User: The target is hemerythrin from Ferrovibrio sp., possibly a single domain of it.

Target sequence: MNSMTMCRCATLETIDVRFLAQGIRNALILGNTVRLMPGQAFLFVSDRDPKPFFYQLKNGFPGIFRWDYLGQGPDIWQICITRIAT

Starting nanobody, numbered sequentially: QVQLQESGGGLVQAGGSLRLSCAASGSISSYSFMGWYRQAPGKQRELLASIDNDGLIIYADSVKDRFTISRDNAKNTVYLQINSLKPEDTAVYYCNSFQLDWDGDLVNYWGQGTQVTVSS

Predicted starting complex, target first:
Amino acid sequence: MNSMTMCRCATLETIDVRFLAQGIRNALILGNTVRLMPGQAFLFVSDRDPKPFFYQLKNGFPGIFRWDYLGQGPDIWQICITRIAT
Amino acid sequence: QVQLQESGGGLVQAGGSLRLSCAASGSISSYSFMGWYRQAPGKQRELLASIDNDGLIIYADSVKDRFTISRDNAKNTVYLQINSLKPEDTAVYYCNSFQLDWDGDLVNYWGQGTQVTVSS
């Protein structure tokens, strides 16, 4: 395995949404996302692929956020959302 | 379904000001961001400012000194005040409503756009 640059989310707040109803999950993830200051990030953990969330986030906030999949299932999905520093 | 009605675009001289308005109607969710975006020819659409129901604002850094967003929740209307206009501000300006629907899914609604042209 190459010595890859690790996502800095490992040192930041982690939000586990696996025990939440679907309607509450997106609200919690969105709330944490939009409150990020430039350069800040958080990690969330889900039991399903949040790809639809990110499609809409990119559509609504182009160039503001970046996300990195740290775990891609099938049972545990780990994603780091970063507010892009400008 | 949400309909967005934009107004306030037009031709303005450099150094001038303009106020854009966008009224939302239809099945508006209890939580949303409403915002303003622009697209110049050959460029990608860029966020200018977006504001949620509680007054949380996201500005693009490039415009935060000259542009001010505000929202009237009773009228479901968002405003963008654009001051000290420059020729490089010439673009089509779009309104957006970014909402959580009743299923908890994120949805984007877009206006048709209004042209702002800044003459030197």
């Amino acid at each position: 395995m190459n010595s890859m640059t690790m996502c800095r989310c490992a040192t930041l707040e982690t939000i586990d949404v696996r025990f939440l109803a679907q309607g509450i999950r997106n609200a919690l993830i969105l709330g944490n996302t939009v409150r990020l200051m430039p350069g800040q990030a958080f990690l969330f953990v889900s039991d399903r692929d949040p790809k639809p969330f990110f499609y809409q986030l990119k559509n609504g906030f182009p160039g503001i956020f970046r996300w990195d999949y740290l775990g891609q299932g099938p049972d545990i999905w780990q994603i780091c959302i970063t507010r892009i520093a400008t | 379904q949400v309909q967005l009605q934009e107004s306030g675009g037009g031709l303005v001289q450099a150094g001038g000001s303009l106020r854009l308005s966008c009224a939302a109607s239809g099945s508006i969710s209890s939580y949303s961001f409403m915002g303003w975006y622009r697209q110049a020819p050959g460029k990608q659409r860029e966020l200018l400012a977006s504001i949620d129901n509680d007054g949380l604002i996201i500005y693009a850094d490039s415009v935060k000194d000259r542009f001010t967003i505000s929202r009237d929740n009773a009228k479901n209307t968002v405003y963008l005040q654009i001051n000290s206009l420059k020729p490089e501000d010439t673009a089509v300006y779009y309104c957006n409503s970014f909402q959580l629907d009743w299923d908890g899914d994120l949805v984007n609604y877009w206006g048709q756009g209004t042209q702002v042209t800044v003459s030197s």

Expert: All structures and effects on binding described here come from computation, not experiment.

User: Is the binder's N108W substitution, in CDR3, predicted to gain or lose affinity?

Expert: It is predicted to lose a great deal. Asn108 hydrogen-bonds to the target's Gln56 and Gly60 backbone. Tryptophan keeps a bond to Gln56 but gives up the backbone bonds, and the binder's Phe98 loses some packing. Bulk seems a poor trade for that polar network here.

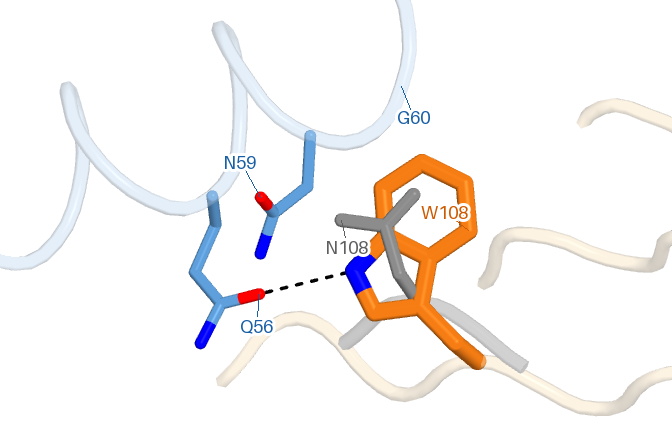
N108W beside Gln56, Asn59 and Gly60, with the old side chain gray, the new one orange and target residues blue. The close-ups each come from a single predicted structure, whose polar contacts are dashed; only those that persist from model to model count as bonds in the text.

User: What consequence does Y31E in CDR1 have for binding?

Expert: Predicted binding becomes weaker. Tyr31 only grazes the target's Leu30, and glutamate only grazes Ala27. Such faint contacts explain little, though a charge may be unwelcome beside these nonpolar residues.

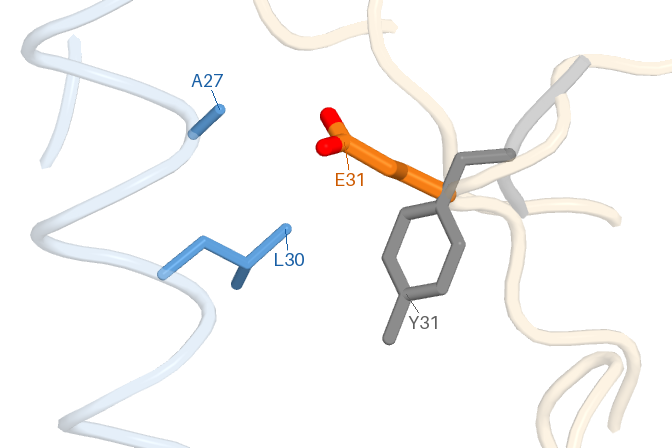
Y31E with the target's Ala27 and Leu30.

User: Should F98A in CDR3 go into affinity maturation?

Expert: No; it is predicted to undermine binding severely. Phe98 rests against the target's Leu30, Gln56, Leu57, Gly60 and Phe61. With alanine, no reliable complex emerges, suggesting that the ring fills a central hydrophobic space.

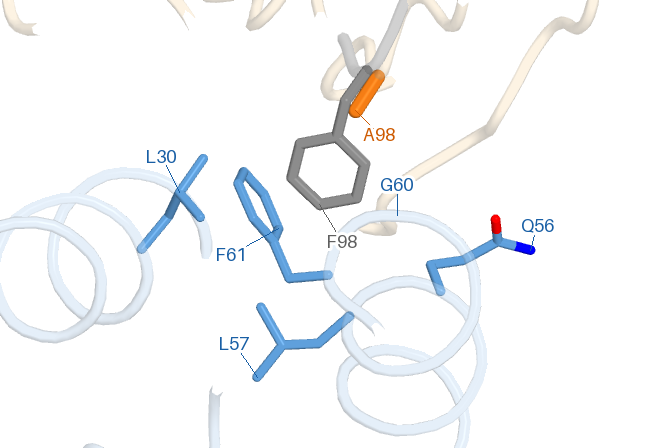
F98A overlaid on the template's pose, near Leu30, Leu57 and Phe61.

User: Would swapping the template, our best design so far, for F98D improve our hit?

Expert: No, it is a large predicted setback, again without a dependable pose. Aspartate removes the ring and would put a charge against the target's Leu30 and Phe61, where shedding water is probably costly.

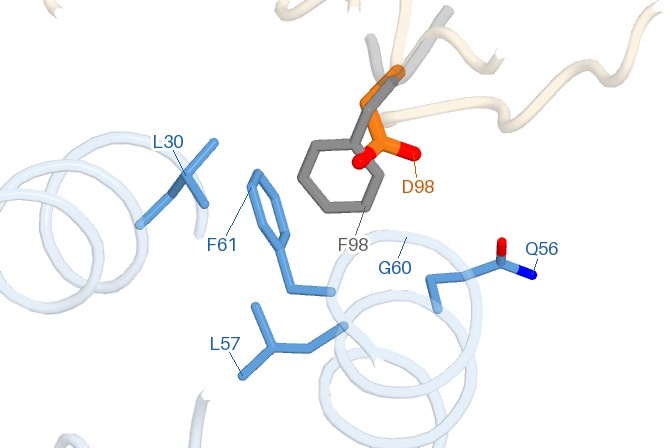
F98D overlaid on the template's pose, near Leu30, Leu57 and Phe61.

User: Does F33V in CDR1 raise or lower the predicted affinity?

Expert: Predicted affinity rises, and this candidate becomes the template. Phe33 touches the target's Val34 and Phe61, whereas valine touches Leu30 and Val34. The binder's Leu47 now reaches Phe61, and its Asp105 hydrogen-bonds to the target's Gln22. Some other contacts lapse, but a compact hydrophobic residue may let the surfaces settle together better.

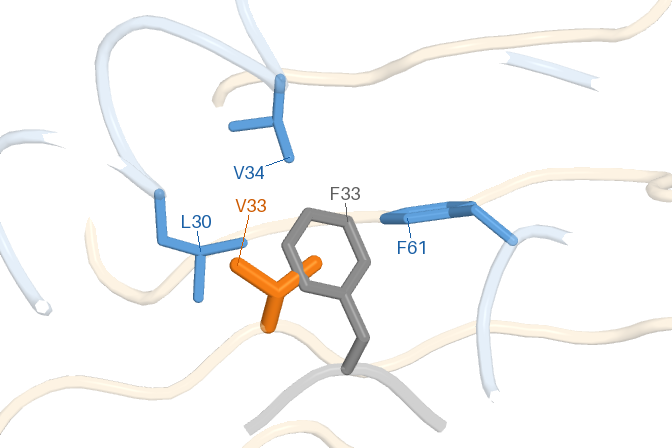
F33V with the target's Leu30, Val34 and Phe61.

User: What do V33A and N108M together do to binding?

Expert: Predicted binding becomes much weaker, with no trustworthy pose. Alanine trims the side chain lying on the target's Leu30 and Val34, while methionine cannot reproduce the asparagine side chain's hydrogen bonding around Asn59 and Gly60. Either could be responsible.

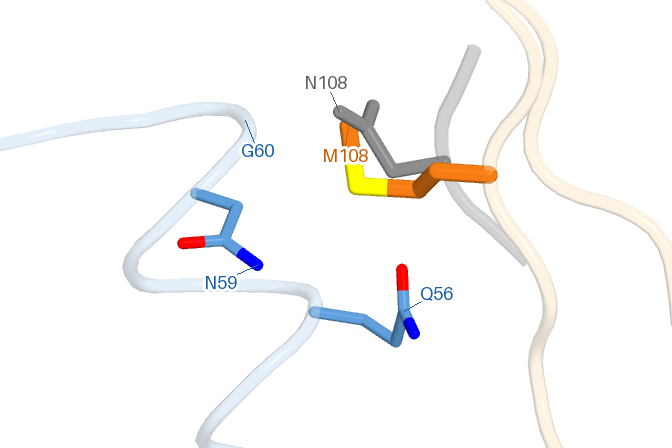
N108M with the target's Gln56, Asn59 and Gly60.

User: Does L100Y in CDR3 belong in the maturation round?

Expert: No; it appears very damaging in the prediction. Leu100 sits against Ala27 on a target helix, and tyrosine yields no credible complex. Its longer, rigid side chain may not fit there.

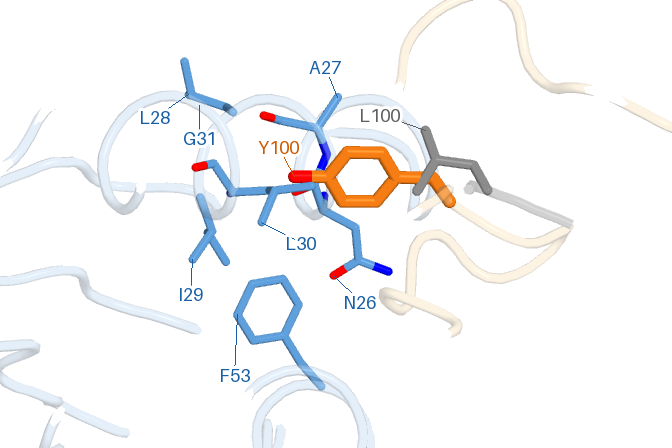
L100Y overlaid on the template's pose, near Asn26, Ala27 and Leu30.

User: Would G104A in CDR3 be an upgrade on the template?

Expert: No, a major predicted setback. Alanine keeps glycine's backbone hydrogen bond to the target's Asn26 and adds contact with Gln22. However, the binder loses its bonds from Asp105 to Gln22 and from Asn108 to Gly60. Even a methyl group may displace this loop.

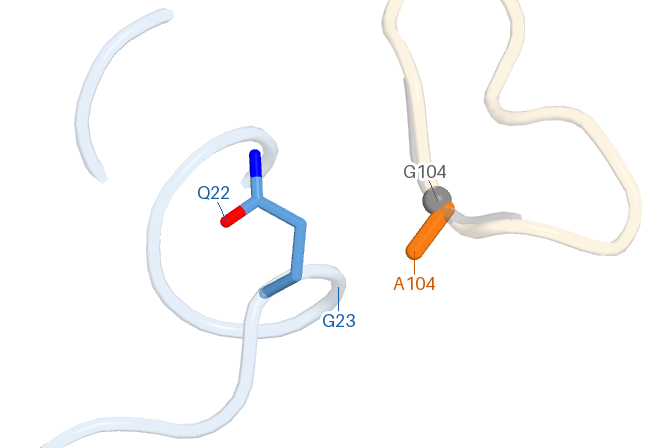
G104A with the target's Gln22 and Gly23.

User: Is affinity expected to rise or fall with F98G?

Expert: It is expected to fall sharply, and no convincing pose forms. Glycine offers nothing to replace the ring's packing on the target's Leu30, Leu57 and Phe61. As with alanine and aspartate, losing that large hydrophobic surface is the probable cause.

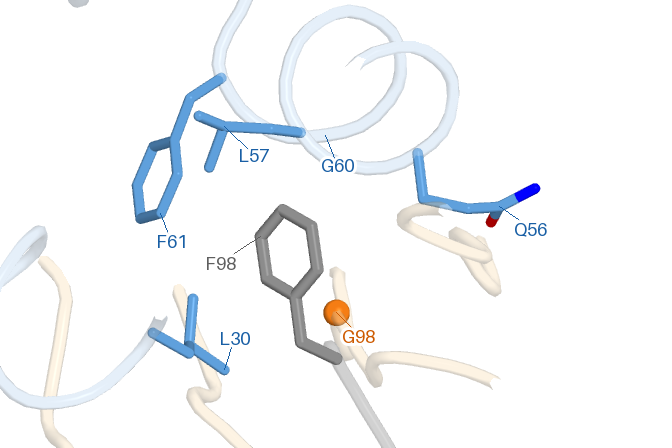
F98G overlaid on the template's pose, near Leu30, Leu57 and Phe61.

User: What follows from combining L56Y in CDR2 with W102Y in CDR3?

Expert: Predicted binding becomes stronger, and both substitutions enter the template. Leu56 touches the target's Val34 and Arg35; tyrosine lies against Arg35 alone, and the binder's Asp52 gains a salt bridge to that arginine. Aromatic rings pair well with arginine, but although neither residue at 102 makes steady target contact, the credit cannot be assigned to one substitution.

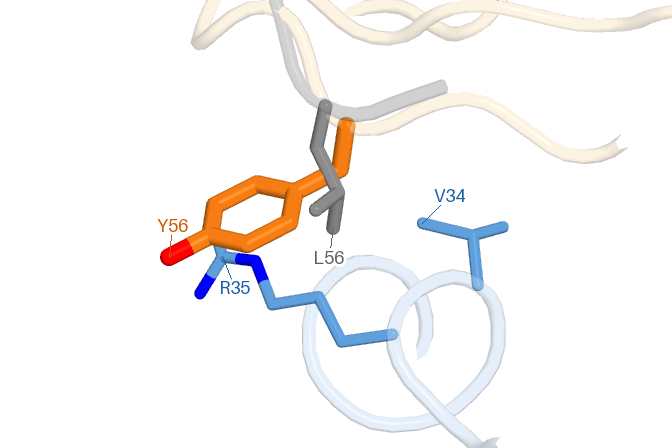
L56Y with the target's Val34 and Arg35.

User: Should V33F with N108P go forward to maturation?

Expert: No; the pair is predicted to undermine binding badly. Phenylalanine regains the target's Phe61, but the binder's Phe98 loses Leu30. Proline, which has no backbone NH, loses Asn108's backbone bond to the target's Gln56 and makes no lasting contact. Both changes may contribute.

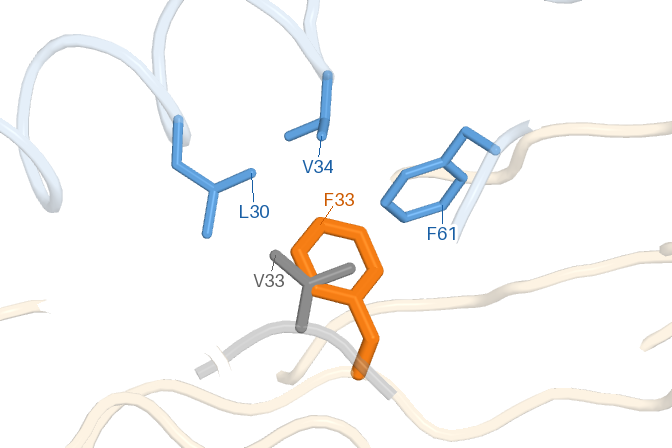
V33F with the target's Leu30, Val34 and Phe61.

User: Would replacing the template with D105I, in CDR3, improve our hit?

Expert: No, it is a predicted setback. Asp105 hydrogen-bonds to the target's Gln22, while isoleucine merely brushes Gln22 and Asn26. These amides probably prefer a polar partner.

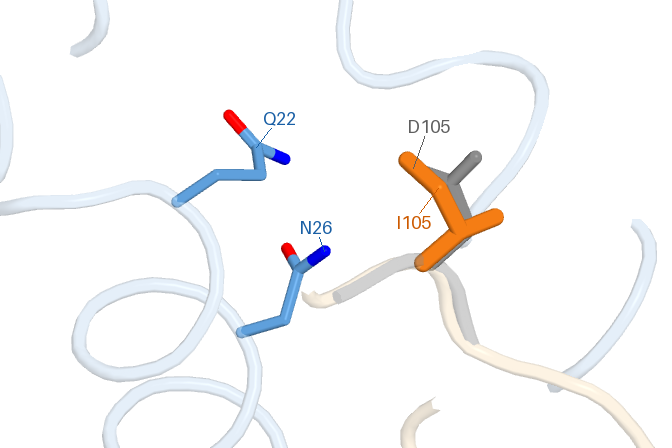
D105I with the target's Gln22 and Asn26.

User: Is G104L predicted to gain or lose affinity?

Expert: It is predicted to lose heavily. Leucine keeps the backbone bond to the target's Asn26 and adds packing on Gln22 and Gly23, yet the binder's Asp105 again loses Gln22. Together with alanine, this suggests the loop needs glycine's small size or backbone freedom.

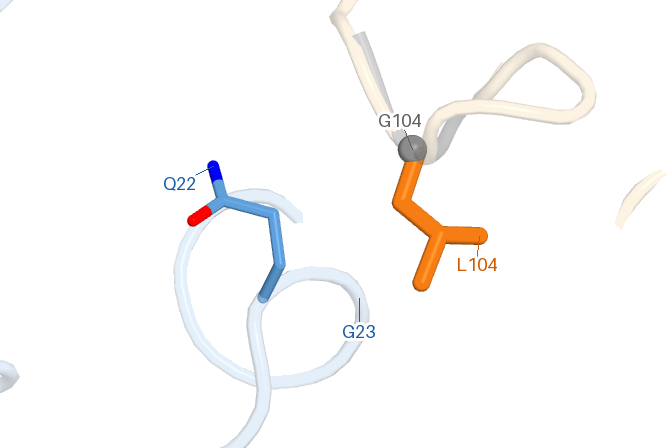
G104L with the target's Gln22 and Gly23.

User: How does V33Y affect binding?

Expert: Predicted binding becomes far weaker, with no reliable pose. Valine fits against the target's Leu30 and Val34, and phenylalanine could at least be accommodated. Tyrosine's added hydroxyl may crowd this patch or be buried without a partner.

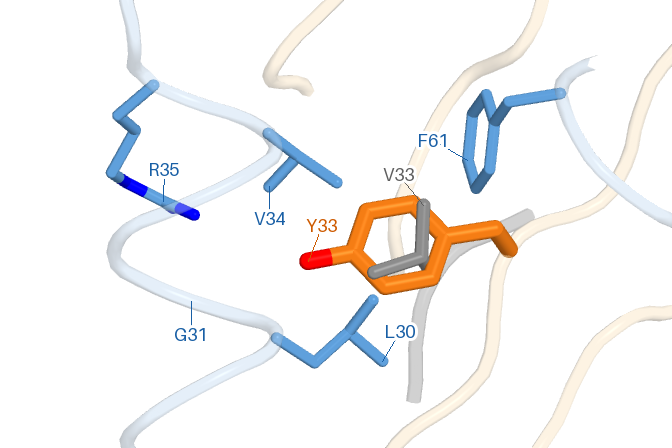
V33Y with the target's Leu30, Val34 and Phe61.

User: Should I58V in CDR2, paired with L100Y, go into maturation?

Expert: No; the pair seems very harmful, giving no dependable modelled complex. Ile58 contacts the target's Val34, Phe61 and Arg83, and Leu100 contacts Asn26 and Ala27. L100Y alone already disrupted an earlier template, so this says little about valine.

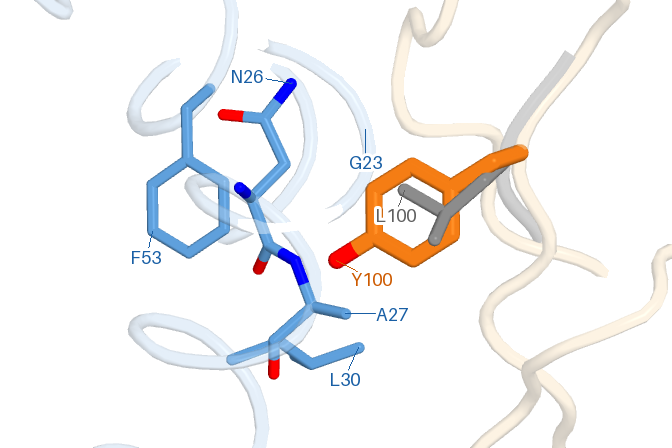
L100Y with the target's Asn26, Ala27 and Leu30.

User: Would V33S make a better template?

Expert: No, it is a large predicted setback, without a credible pose. Small, polar serine probably cannot cover the target's Leu30 and Val34 as valine does. The position seems sensitive to both size and polarity.

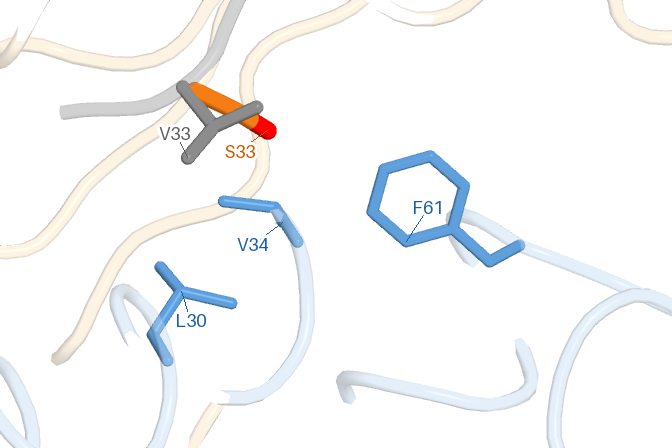
V33S overlaid on the template's pose, near Leu30, Val34 and Phe61.

User: On the current template, is N108W expected to gain or lose affinity?

Expert: It is expected to gain, and it joins the template. Asn108 by now retains only a backbone bond to the target's Gln56. Tryptophan instead lies on Gly60 and Phe61, while the binder's Ile58 gains the target's Ile64 and Phe65. The substitution that hurt the starting design may help here because there is less polar bonding to sacrifice.

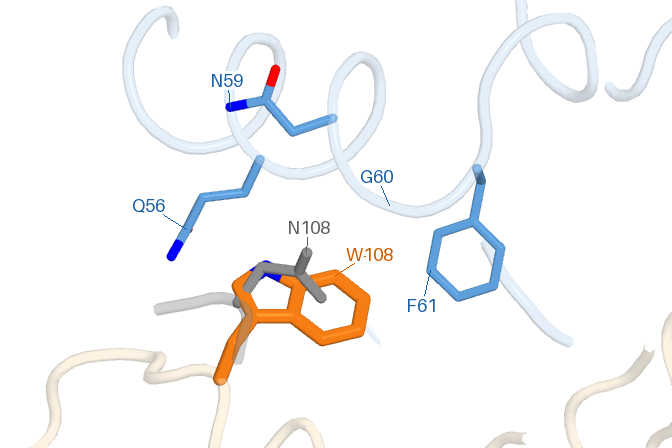
N108W with the target's Gln56, Gly60 and Phe61.

User: What does I58V alone do to binding?

Expert: Predicted binding becomes much weaker. Ile58 reaches the target's Phe61, Ile64, Phe65 and Arg83, but valine retains only Arg83. A new hydrogen bond from the binder's Asp61 to the target's Thr86 apparently cannot offset the lost hydrophobic packing.

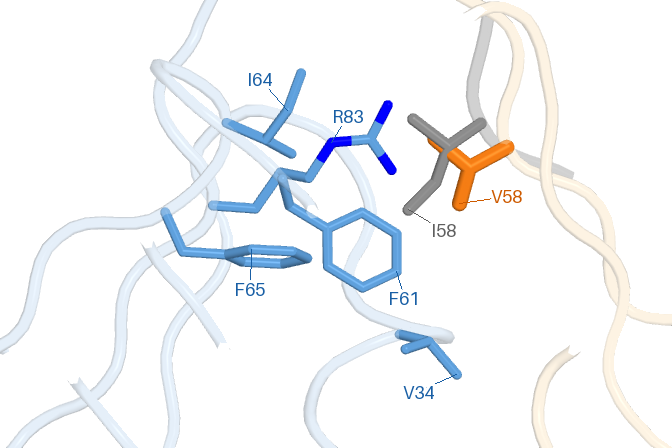
I58V with the target's Phe61, Ile64, Phe65 and Arg83.

User: Which design is best overall, and what does this target want?

Expert: The best carries F33V, L56Y, W102Y and N108W. It has a confidently modelled interface and is predicted to bind far better than the start.

Final sequence: QVQLQESGGGLVQAGGSLRLSCAASGSISSYSVMGWYRQAPGKQRELLASIDNDGYIIYADSVKDRFTISRDNAKNTVYLQINSLKPEDTAVYYCNSFQLDYDGDLVWYWGQGTQVTVSS

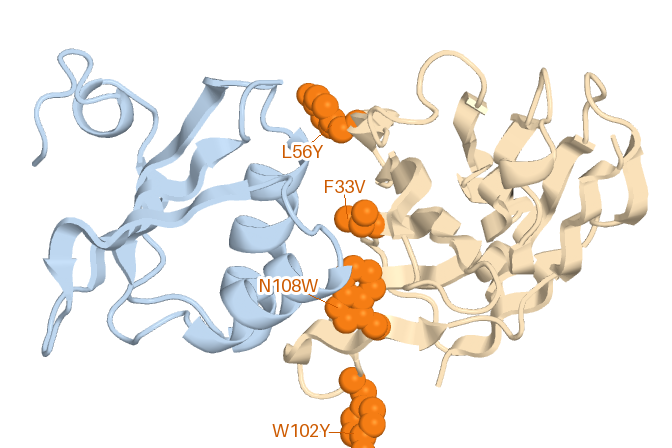
The final complex, with the target pale blue, the binder pale orange and substituted side chains as orange spheres.

The predictions favor closely fitted hydrophobic cover over the target's Leu30, Val34 and Phe61 region. On the binder, that means an aromatic ring at 98, compact valine at 33, isoleucine's reach at 58 and leucine rather than tyrosine at 100. Tryptophan at 108 suits the target's Gly60 and Phe61, but only in the later template.

Around that core, they favor Gly104 bonding through its backbone to the target's Asn26, and aspartate over isoleucine at 105, although its bond to Gln22 does not persist in the final model. The target's Arg35 takes aromatic and acidic partners, finally the binder's Tyr56 and Asp54, though the gain from Tyr56 is not separated from Tyr102.

They disfavor shrinking the binder's 58 or 98, placing aspartate at 98 or glutamate at 31, using serine or tyrosine at 33, and adding a side chain at 104.